Interviewer: The target is a DUF1642 domain-containing protein from Bacilli, with this sequence: MRYEAKIISENPNIEEELKIKIKDIELLCFVEEYKCSVEVGQEYIVELETVVFDDLDIEKSTLQAKEITQVADSFAYFIRGVFHPSSKKIDSGIEIDLADEDISDFWYLENQFVALNVDRFNIDVIEKVNK

The starting minibinder is: NGLELKAAYQQRFASIGAEKFQRVLDEVLEENGGPGAFDLSDEEDWRIVAKLMNRKLFREEDERRRRKRRRRQ

Co-folded model of the target and the binder:
């Protein structure tokens, strides 16, 4: 899925780190490879992919809320929202693609509020948004 | 200073845990010439090691998913 994102900051200690903003949500993302140069303060079309290093665990949420929250100042995020395993998406305030192939195993949670954790967002910066 | 970079990476990868982080680091060093092959206080050496660690983490995840699929067939 593609988003219009503003580049918020880079980290001189971590070349792969890129902080972006989509709507009113800031995300700390991981860049495996830059395909174009980025300028802080400018807007770009980006693609996001969720990464889970261990088994994905998705639980029904008793709190009916949408949330995307950084865990302990790391690349990891806690995500709460309306879950669509059929399309591999979660609506957490912004719609997020879930890339794990095990998403379909959670078919019984379709259209329910759920909570899950991801280890990072991989970002691909596609092109600059023209002025 | 590469040790400052290592500390920053460790914080960002905290979700995998300190034990797994250290194991992956040790394995990368062993696979690439042993503990003395890189100077982890050197920024350029650390950036190379960090790239290898990331590649190893992806490879481990991909292998785990393949084993899981085979068990479910």
């Amino acid at each position: 899925m593609r988003y219009e994102a503003k580049i918020i900051s880079e980290n001189p200690n971590i070349e792969e780190e890129l902080k972006i903003k989509i709507k009113d949500i800031e995300l700390l993302c991981f860049v495996e490879e830059y395909k174009c140069s980025v300028e802080v303060g400018q807007e770009y079309i980006v693609e996001l992919e969720t990464v889970v290093f261990d088994d994905l665990d998705i639980e029904k949420s008793t709190l009916q809320a949408k949330e995307i929250t950084q865990v302990a100042d790391s690349f990891a995020y806690f995500i709460r929202g309306v879950f669509h395993p059929s399309s591999k998406k979660i609506d957490s305030g912004i719609e997020i693609d879930l890339a794990d192939e095990d998403i379909s195993d959670f078919w019984y949670l379709e259209n329910q509020f759920v909570a899950l954790n991801v280890d990072r967002f991989n970002i691909d910066v596609i092109e600059k948004v023209n002025k | 200073n590469g040790l400052e970079l290592k500390a920053a990476y460790q914080q960002r990868f905290a979700s995998i845990g300190a034990e797994k982080f250290q194991r992956v680091l040790d394995e990368v060093l062993e696979e690439n010439g042993g503990p003395g092959a890189f100077d982890l206080s050197d920024e350029e050496d650390w950036r190379i090691v960090a790239k290898l660690m990331n590649r190893k983490l992806f490879r481990e995840e991909d292998e785990r998913r393949r084993r899981k699929r085979r068990r479910r067939q």

Designer: Every structure and binding change we discuss is a computer prediction, not an observation.

Interviewer: The first candidate is R65Q, in the binder's third helix, where Arg65 forms a salt bridge with the target's Asp100. What happens?

Designer: Predicted binding is stronger, so this becomes the baseline. Gln65 hydrogen-bonds to Asp100 and the backbone of Glu101, resting against both. The binder's Lys68 picks up a salt bridge to Asp100, which may compensate for the one given up.

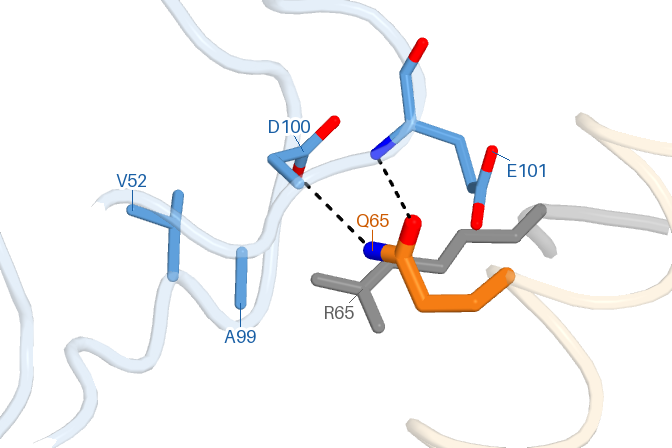
R65Q beside target Asp100 and Glu101, with the old side chain gray, the new one orange and target residues blue. Throughout, dashed lines are the polar contacts of just the one model drawn; the text goes by what most predictions agree on, which may be fewer bonds.

Interviewer: In the first helix, Gln11 hydrogen-bonds to the target's Asp73. What does Q11R do?

Designer: It is predicted to destabilize the complex. Arg11 only grazes Asp73 and Ser74, so a hydrogen bond is apparently lost without a salt bridge in return. Opposite charges nearby don't guarantee a pairing.

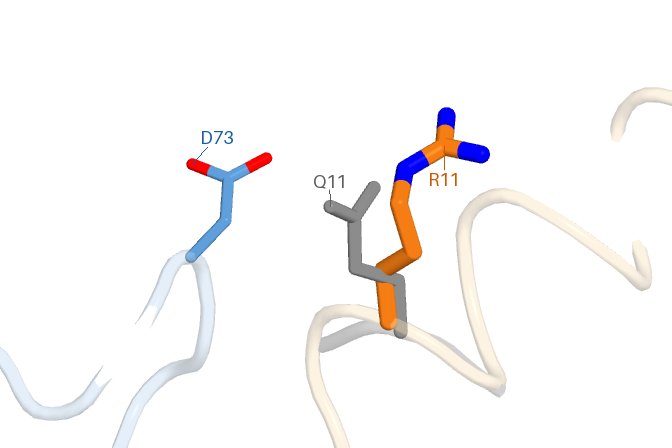
Q11R with target Asp73.

Interviewer: Near the binder's tail, Arg72 forms salt bridges with target Asp102 and Asp105 and hydrogen-bonds to the Glu101 backbone. How does R72M fare?

Designer: Predicted binding is much weaker. Met72 makes only glancing contact with Asp105. Methionine is long but uncharged, and this acidic patch probably needs a positive partner.

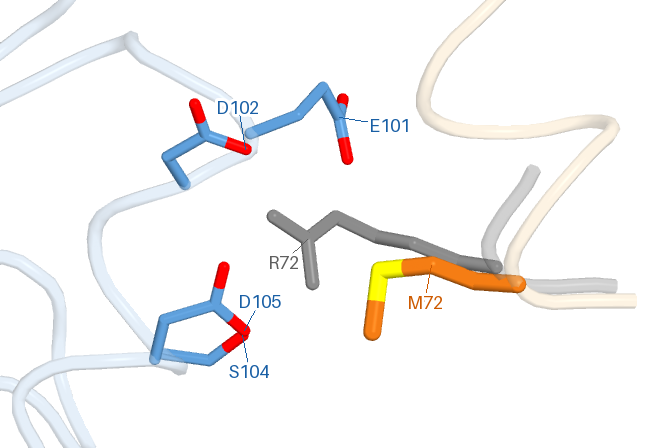
R72M near target Glu101, Asp102 and Asp105.

Interviewer: What about F13L? Phe13, in the first helix, lies against the target's Phe30 and Phe75.

Designer: The replacement is predicted to destabilize the complex greatly, and no reliable binding arrangement emerges. Leucine is hydrophobic too, so that property alone seems insufficient here.

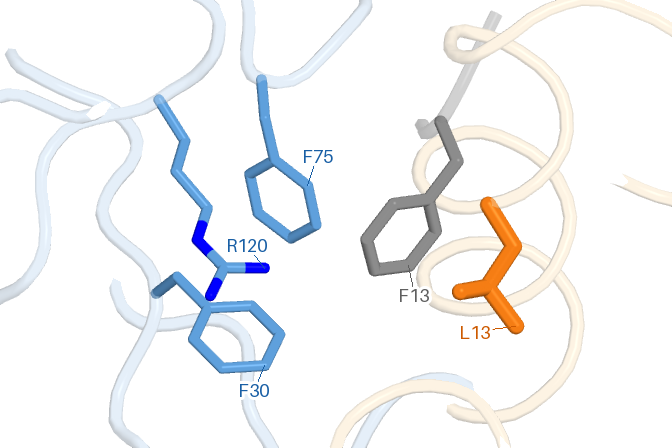
F13L laid onto the baseline pose, with target Phe30, Phe75 and Arg120.

Interviewer: Arg47, in the third helix, forms a salt bridge with target Glu15 and hydrogen-bonds to the Pro12 backbone. And with R47P?

Designer: Predicted binding is far weaker, and the binder's placement becomes uncertain. Proline can supply neither interaction, and it may also distort the helix.

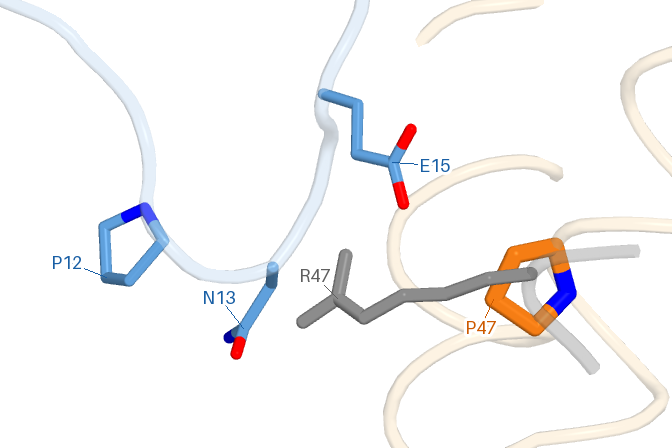
R47P beside target Pro12, Asn13 and Glu15.

Interviewer: Leu5, early in the first helix, rests on the target's Asn13. What follows from L5V?

Designer: Much weaker predicted binding. Val5 still touches Asn13, though the binder's Tyr9 stops packing against Glu16. Valine is shorter and branches near the backbone, which suits helices less well, but the contacts hardly explain so large an effect.

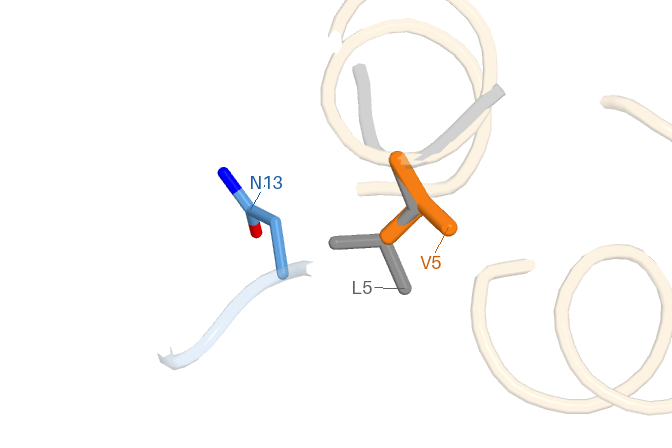
L5V with target Asn13.

Interviewer: Now F13A, K20R and Q65S together. Phe13 contacts target Phe30 and Phe75, Lys20 in the second helix just brushes Phe53 and Asp54, and Gln65 bonds to Asp100 and Glu101.

Designer: This candidate is predicted to destabilize the complex severely, leaving no trustworthy pose. Shortening the side chains at 13 and 65 plausibly removes useful contacts, but the effects of the three replacements can't be separated.

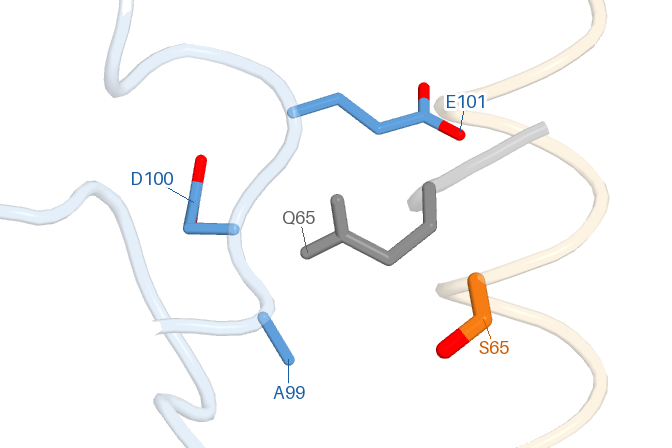
Q65S near target Ala99, Asp100 and Glu101.

Interviewer: What if the ring lying against target Phe30 and Phe75 gains a hydroxyl, with F13Y?

Designer: Predicted binding is weaker. Tyr13 keeps Phe75, touches Phe53 in place of Phe30, and hydrogen-bonds to Arg120. Farther off, the binder's Arg64 loses its bond to the Phe53 backbone. The new hydrogen bond apparently doesn't repay the rearrangement.

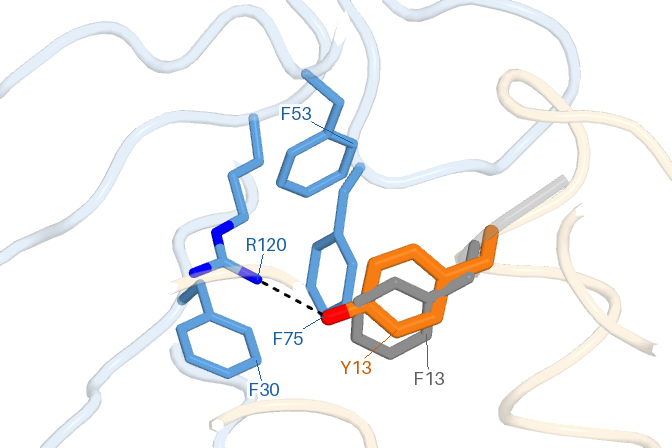
F13Y among target Phe30, Phe53, Phe75 and Arg120.

Interviewer: Back to Arg47, which holds the target's Glu15 and Pro12 backbone. How does R47F compare?

Designer: Again predicted binding is far weaker, with no dependable docking. Phenylalanine fits helices much better than proline, so the likely common cause is the loss of arginine's charge and hydrogen bonding.

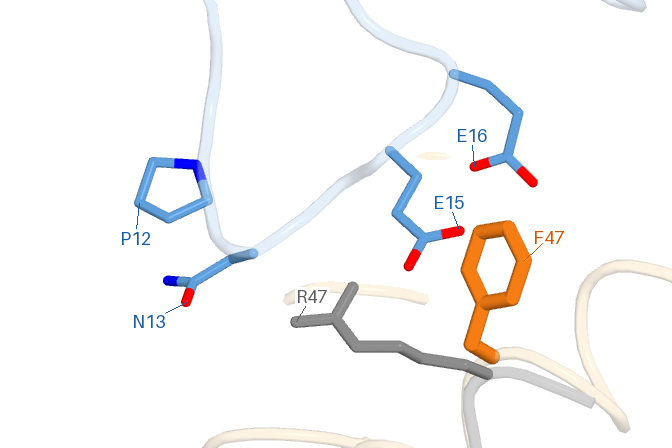
R47F laid onto the baseline pose, with target Pro12, Asn13, Glu15 and Glu16.

Interviewer: And L5T, at the leucine that leans on target Asn13?

Designer: It is predicted to destabilize the complex substantially. Thr5 scarcely reaches Asn13, and the binder's Gln11 loses its hydrogen bond to Asp73. Threonine and valine share a short, branched shape, suggesting that leucine's reach or its helix preference matters.

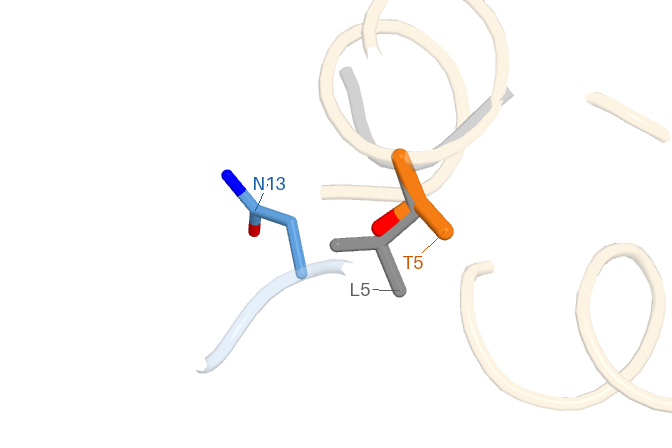
L5T with target Asn13.

Interviewer: Arg12, in the first helix, nestles against target Ile14, Leu28, Ser74 and Phe75. It forms salt bridges with Glu17 and Asp73, and hydrogen-bonds to the backbone at Asp73 and Phe75. What does R12Q give?

Designer: Predicted binding is much weaker, and the model can't place the binder with confidence. Glutamine is shorter and neutral, so it probably can't both fill this site and satisfy its acids.

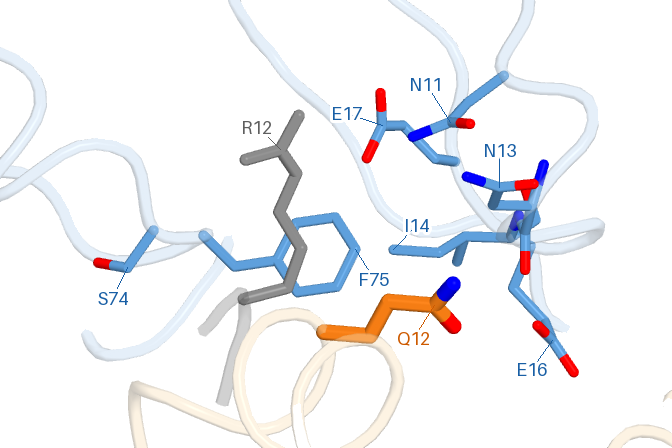
R12Q laid onto the baseline pose, with target Ile14, Glu17, Ser74 and Phe75.

Interviewer: Gln65 hydrogen-bonds to target Asp100 and the Glu101 backbone. What about Q65N?

Designer: That is predicted to destabilize the complex markedly. Asn65 has no lasting contact with the target, and the binder's Lys68 no longer rests on Glu101. The amide is the same but the chain is one carbon shorter, presumably too short to reach.

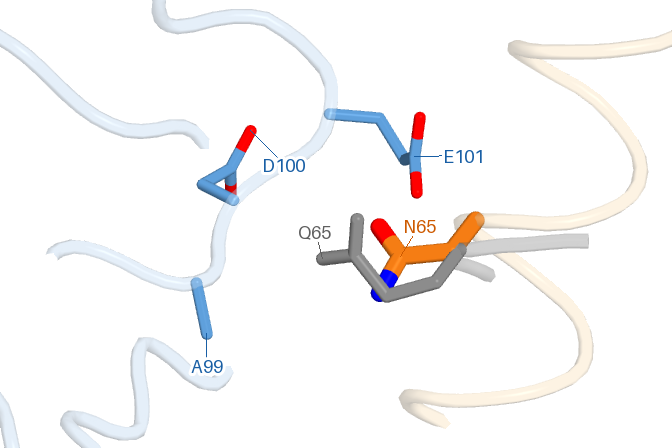
Q65N near target Ala99, Asp100 and Glu101.

Interviewer: A helical turn along, Lys68 forms salt bridges with target Asp100 and Asp102 and touches Glu101. How does K68R do?

Designer: Predicted binding is far weaker. Arg68 keeps those salt bridges and adds one to Asp55, but the first helix loses contacts with target Glu16, Glu17 and Asp73. Perhaps fitting the bulkier group at one end loosens the other.

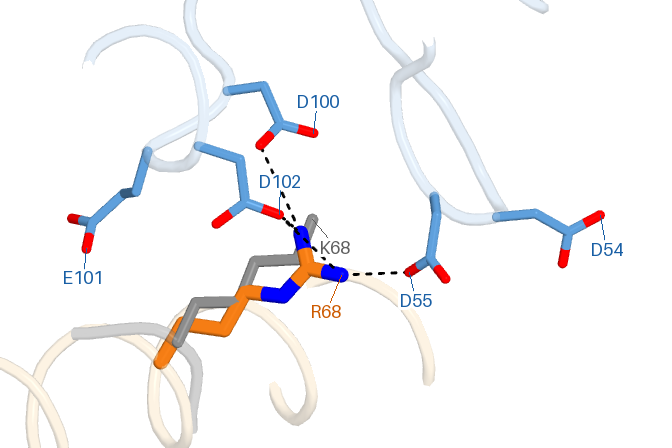
K68R among target Asp55, Asp100, Glu101 and Asp102.

Interviewer: The next candidate combines Q11R, F13E and E61R. Gln11 bonds to target Asp73, Phe13 contacts Phe30 and Phe75, and Glu61, in the third helix, sits near the like-charged Asp100.

Designer: Together they are predicted to stabilize the complex, and all three enter the baseline. Glu13 stays against Phe75 and forms a salt bridge with Arg120, which leucine and tyrosine cannot. Arg61 lies on Phe53, and the likely repulsion from Asp100 is gone. Arg11 again only skims Asp73 and Ser74. Since Q11R alone is unfavorable, the gain probably comes from one or both of the others, though neither is tried separately.

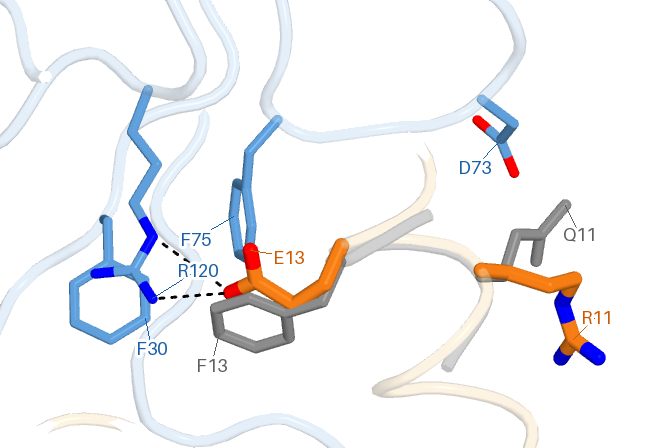
F13E and Q11R with target Phe30, Asp73, Phe75 and Arg120.

Interviewer: In this baseline, Arg64 in the third helix has a salt bridge to target Asp54. What comes of R64G?

Designer: Far weaker predicted binding, without a credible bound pose. Glycine removes the charged side chain and makes a helix more flexible, and either could be responsible.

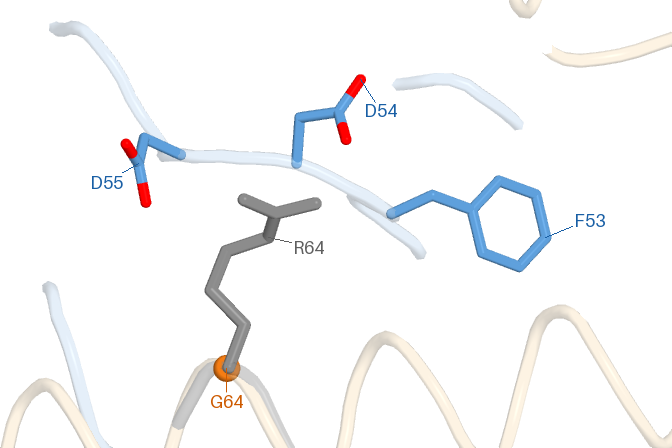
R64G laid onto the baseline pose, with target Phe53, Asp54 and Asp55.

Interviewer: Val28, in the second helix, has no consistent contact with the target. What does V28A do?

Designer: Predicted binding is stronger, and this candidate becomes the baseline. Ala28 stays clear of the target too, while the binder's Arg47 regains a hydrogen bond to the Pro12 backbone. Alanine favors helices and may help the binder settle, but no direct contact explains the gain.

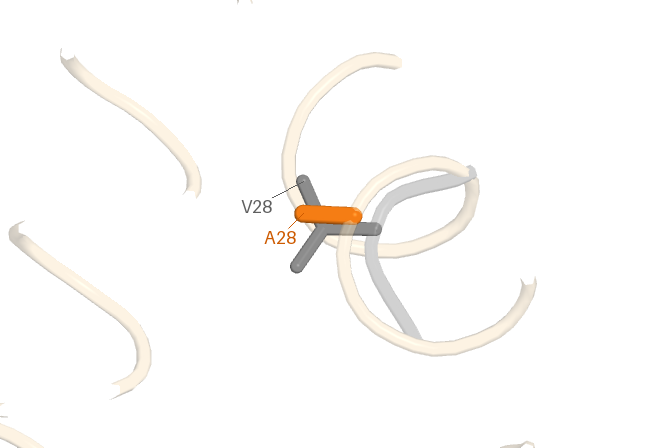
V28A, with no target residue close enough to be drawn.

Interviewer: Now S15H, R64K and K68E. Ser15, in the first helix, hydrogen-bonds to target Asp119. Arg64 holds Asp54 and the Phe53 backbone, and Lys68 pairs with Asp55 and Asp102.

Designer: The combination is predicted to destabilize the complex greatly, and the binder shifts position. His15 contacts Ala76 and Asp119, bonding to the latter's backbone. Lys64 hardly meets Asp54 or Asp55, and Glu68 puts a negative charge beside Asp55. Lost salt bridges and repulsion are plausible causes, although no single replacement can be blamed.

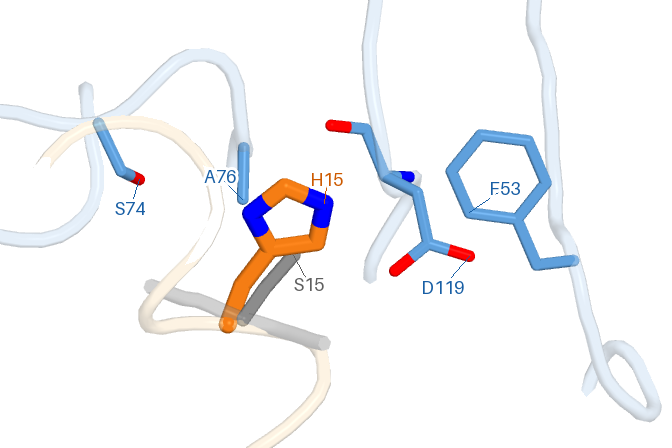
S15H with target Phe53, Ser74, Ala76 and Asp119.

Interviewer: Leu57, in the third helix, sits against the target's Phe53. What about L57M?

Designer: Predicted binding is essentially unchanged, so the baseline keeps leucine. Met57 also covers Phe53, while the binder's Ile16 loses touch with it. Either hydrophobic side chain seems to serve.

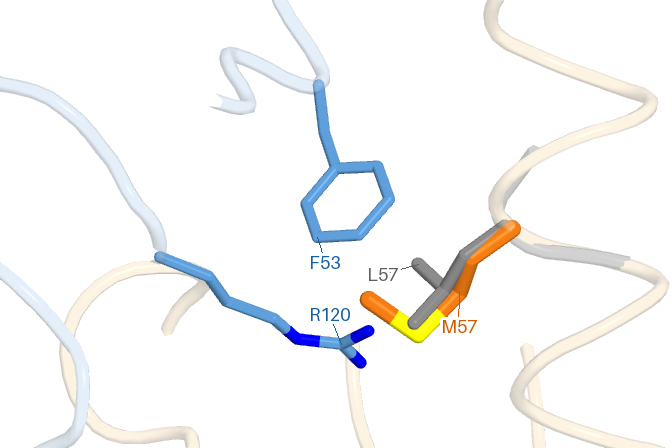
L57M with target Phe53 and Arg120.

Interviewer: Which design comes out best overall?

Designer: The one carrying Q11R, F13E, V28A, E61R and R65Q. Its predicted binding is much stronger than the starting design's, and its interface is modelled with confidence.

Its sequence is: NGLELKAAYQRREASIGAEKFQRVLDEALEENGGPGAFDLSDEEDWRIVAKLMNRKLFRERDERQRRKRRRRQ

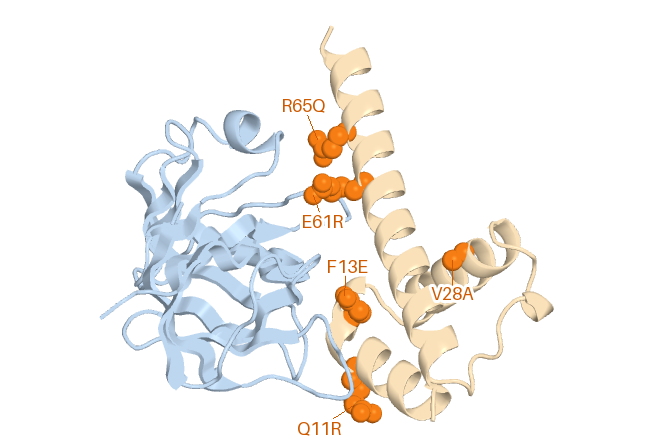
The final complex, with the target pale blue, the binder pale orange and side chains that differ from the start as orange spheres.

Interviewer: So what does this target want from a binder?

Designer: The predictions favor positive side chains facing its acidic surface. In the binder, that means Arg12 for target Glu17 and Asp73, Arg47 for Glu15, Arg64 for Asp54, Lys68 for Asp55 and Asp102, and Arg72 for Asp102 and Asp105. Shape counts as well as charge, since lysine is preferred to arginine at 68. Glutamine is the favored residue at 65, although its direct contacts don't persist in the final model.

They also favor covering the target's exposed side chains, with Leu5 on Asn13, Ala8 and Tyr9 on Ile14, and Ile16, Phe58 and leucine or methionine at 57 on Phe53. Glu13 facing target Arg120 and Arg61 on Phe53 are supported only as part of a combination. Away from the interface, alanine is preferred to valine at 28.

The things to avoid are neutral replacements at 12, 47, 64 and 72, short branched residues at 5, leucine or tyrosine at 13, asparagine at 65, and probably negative charges facing the target's aspartates.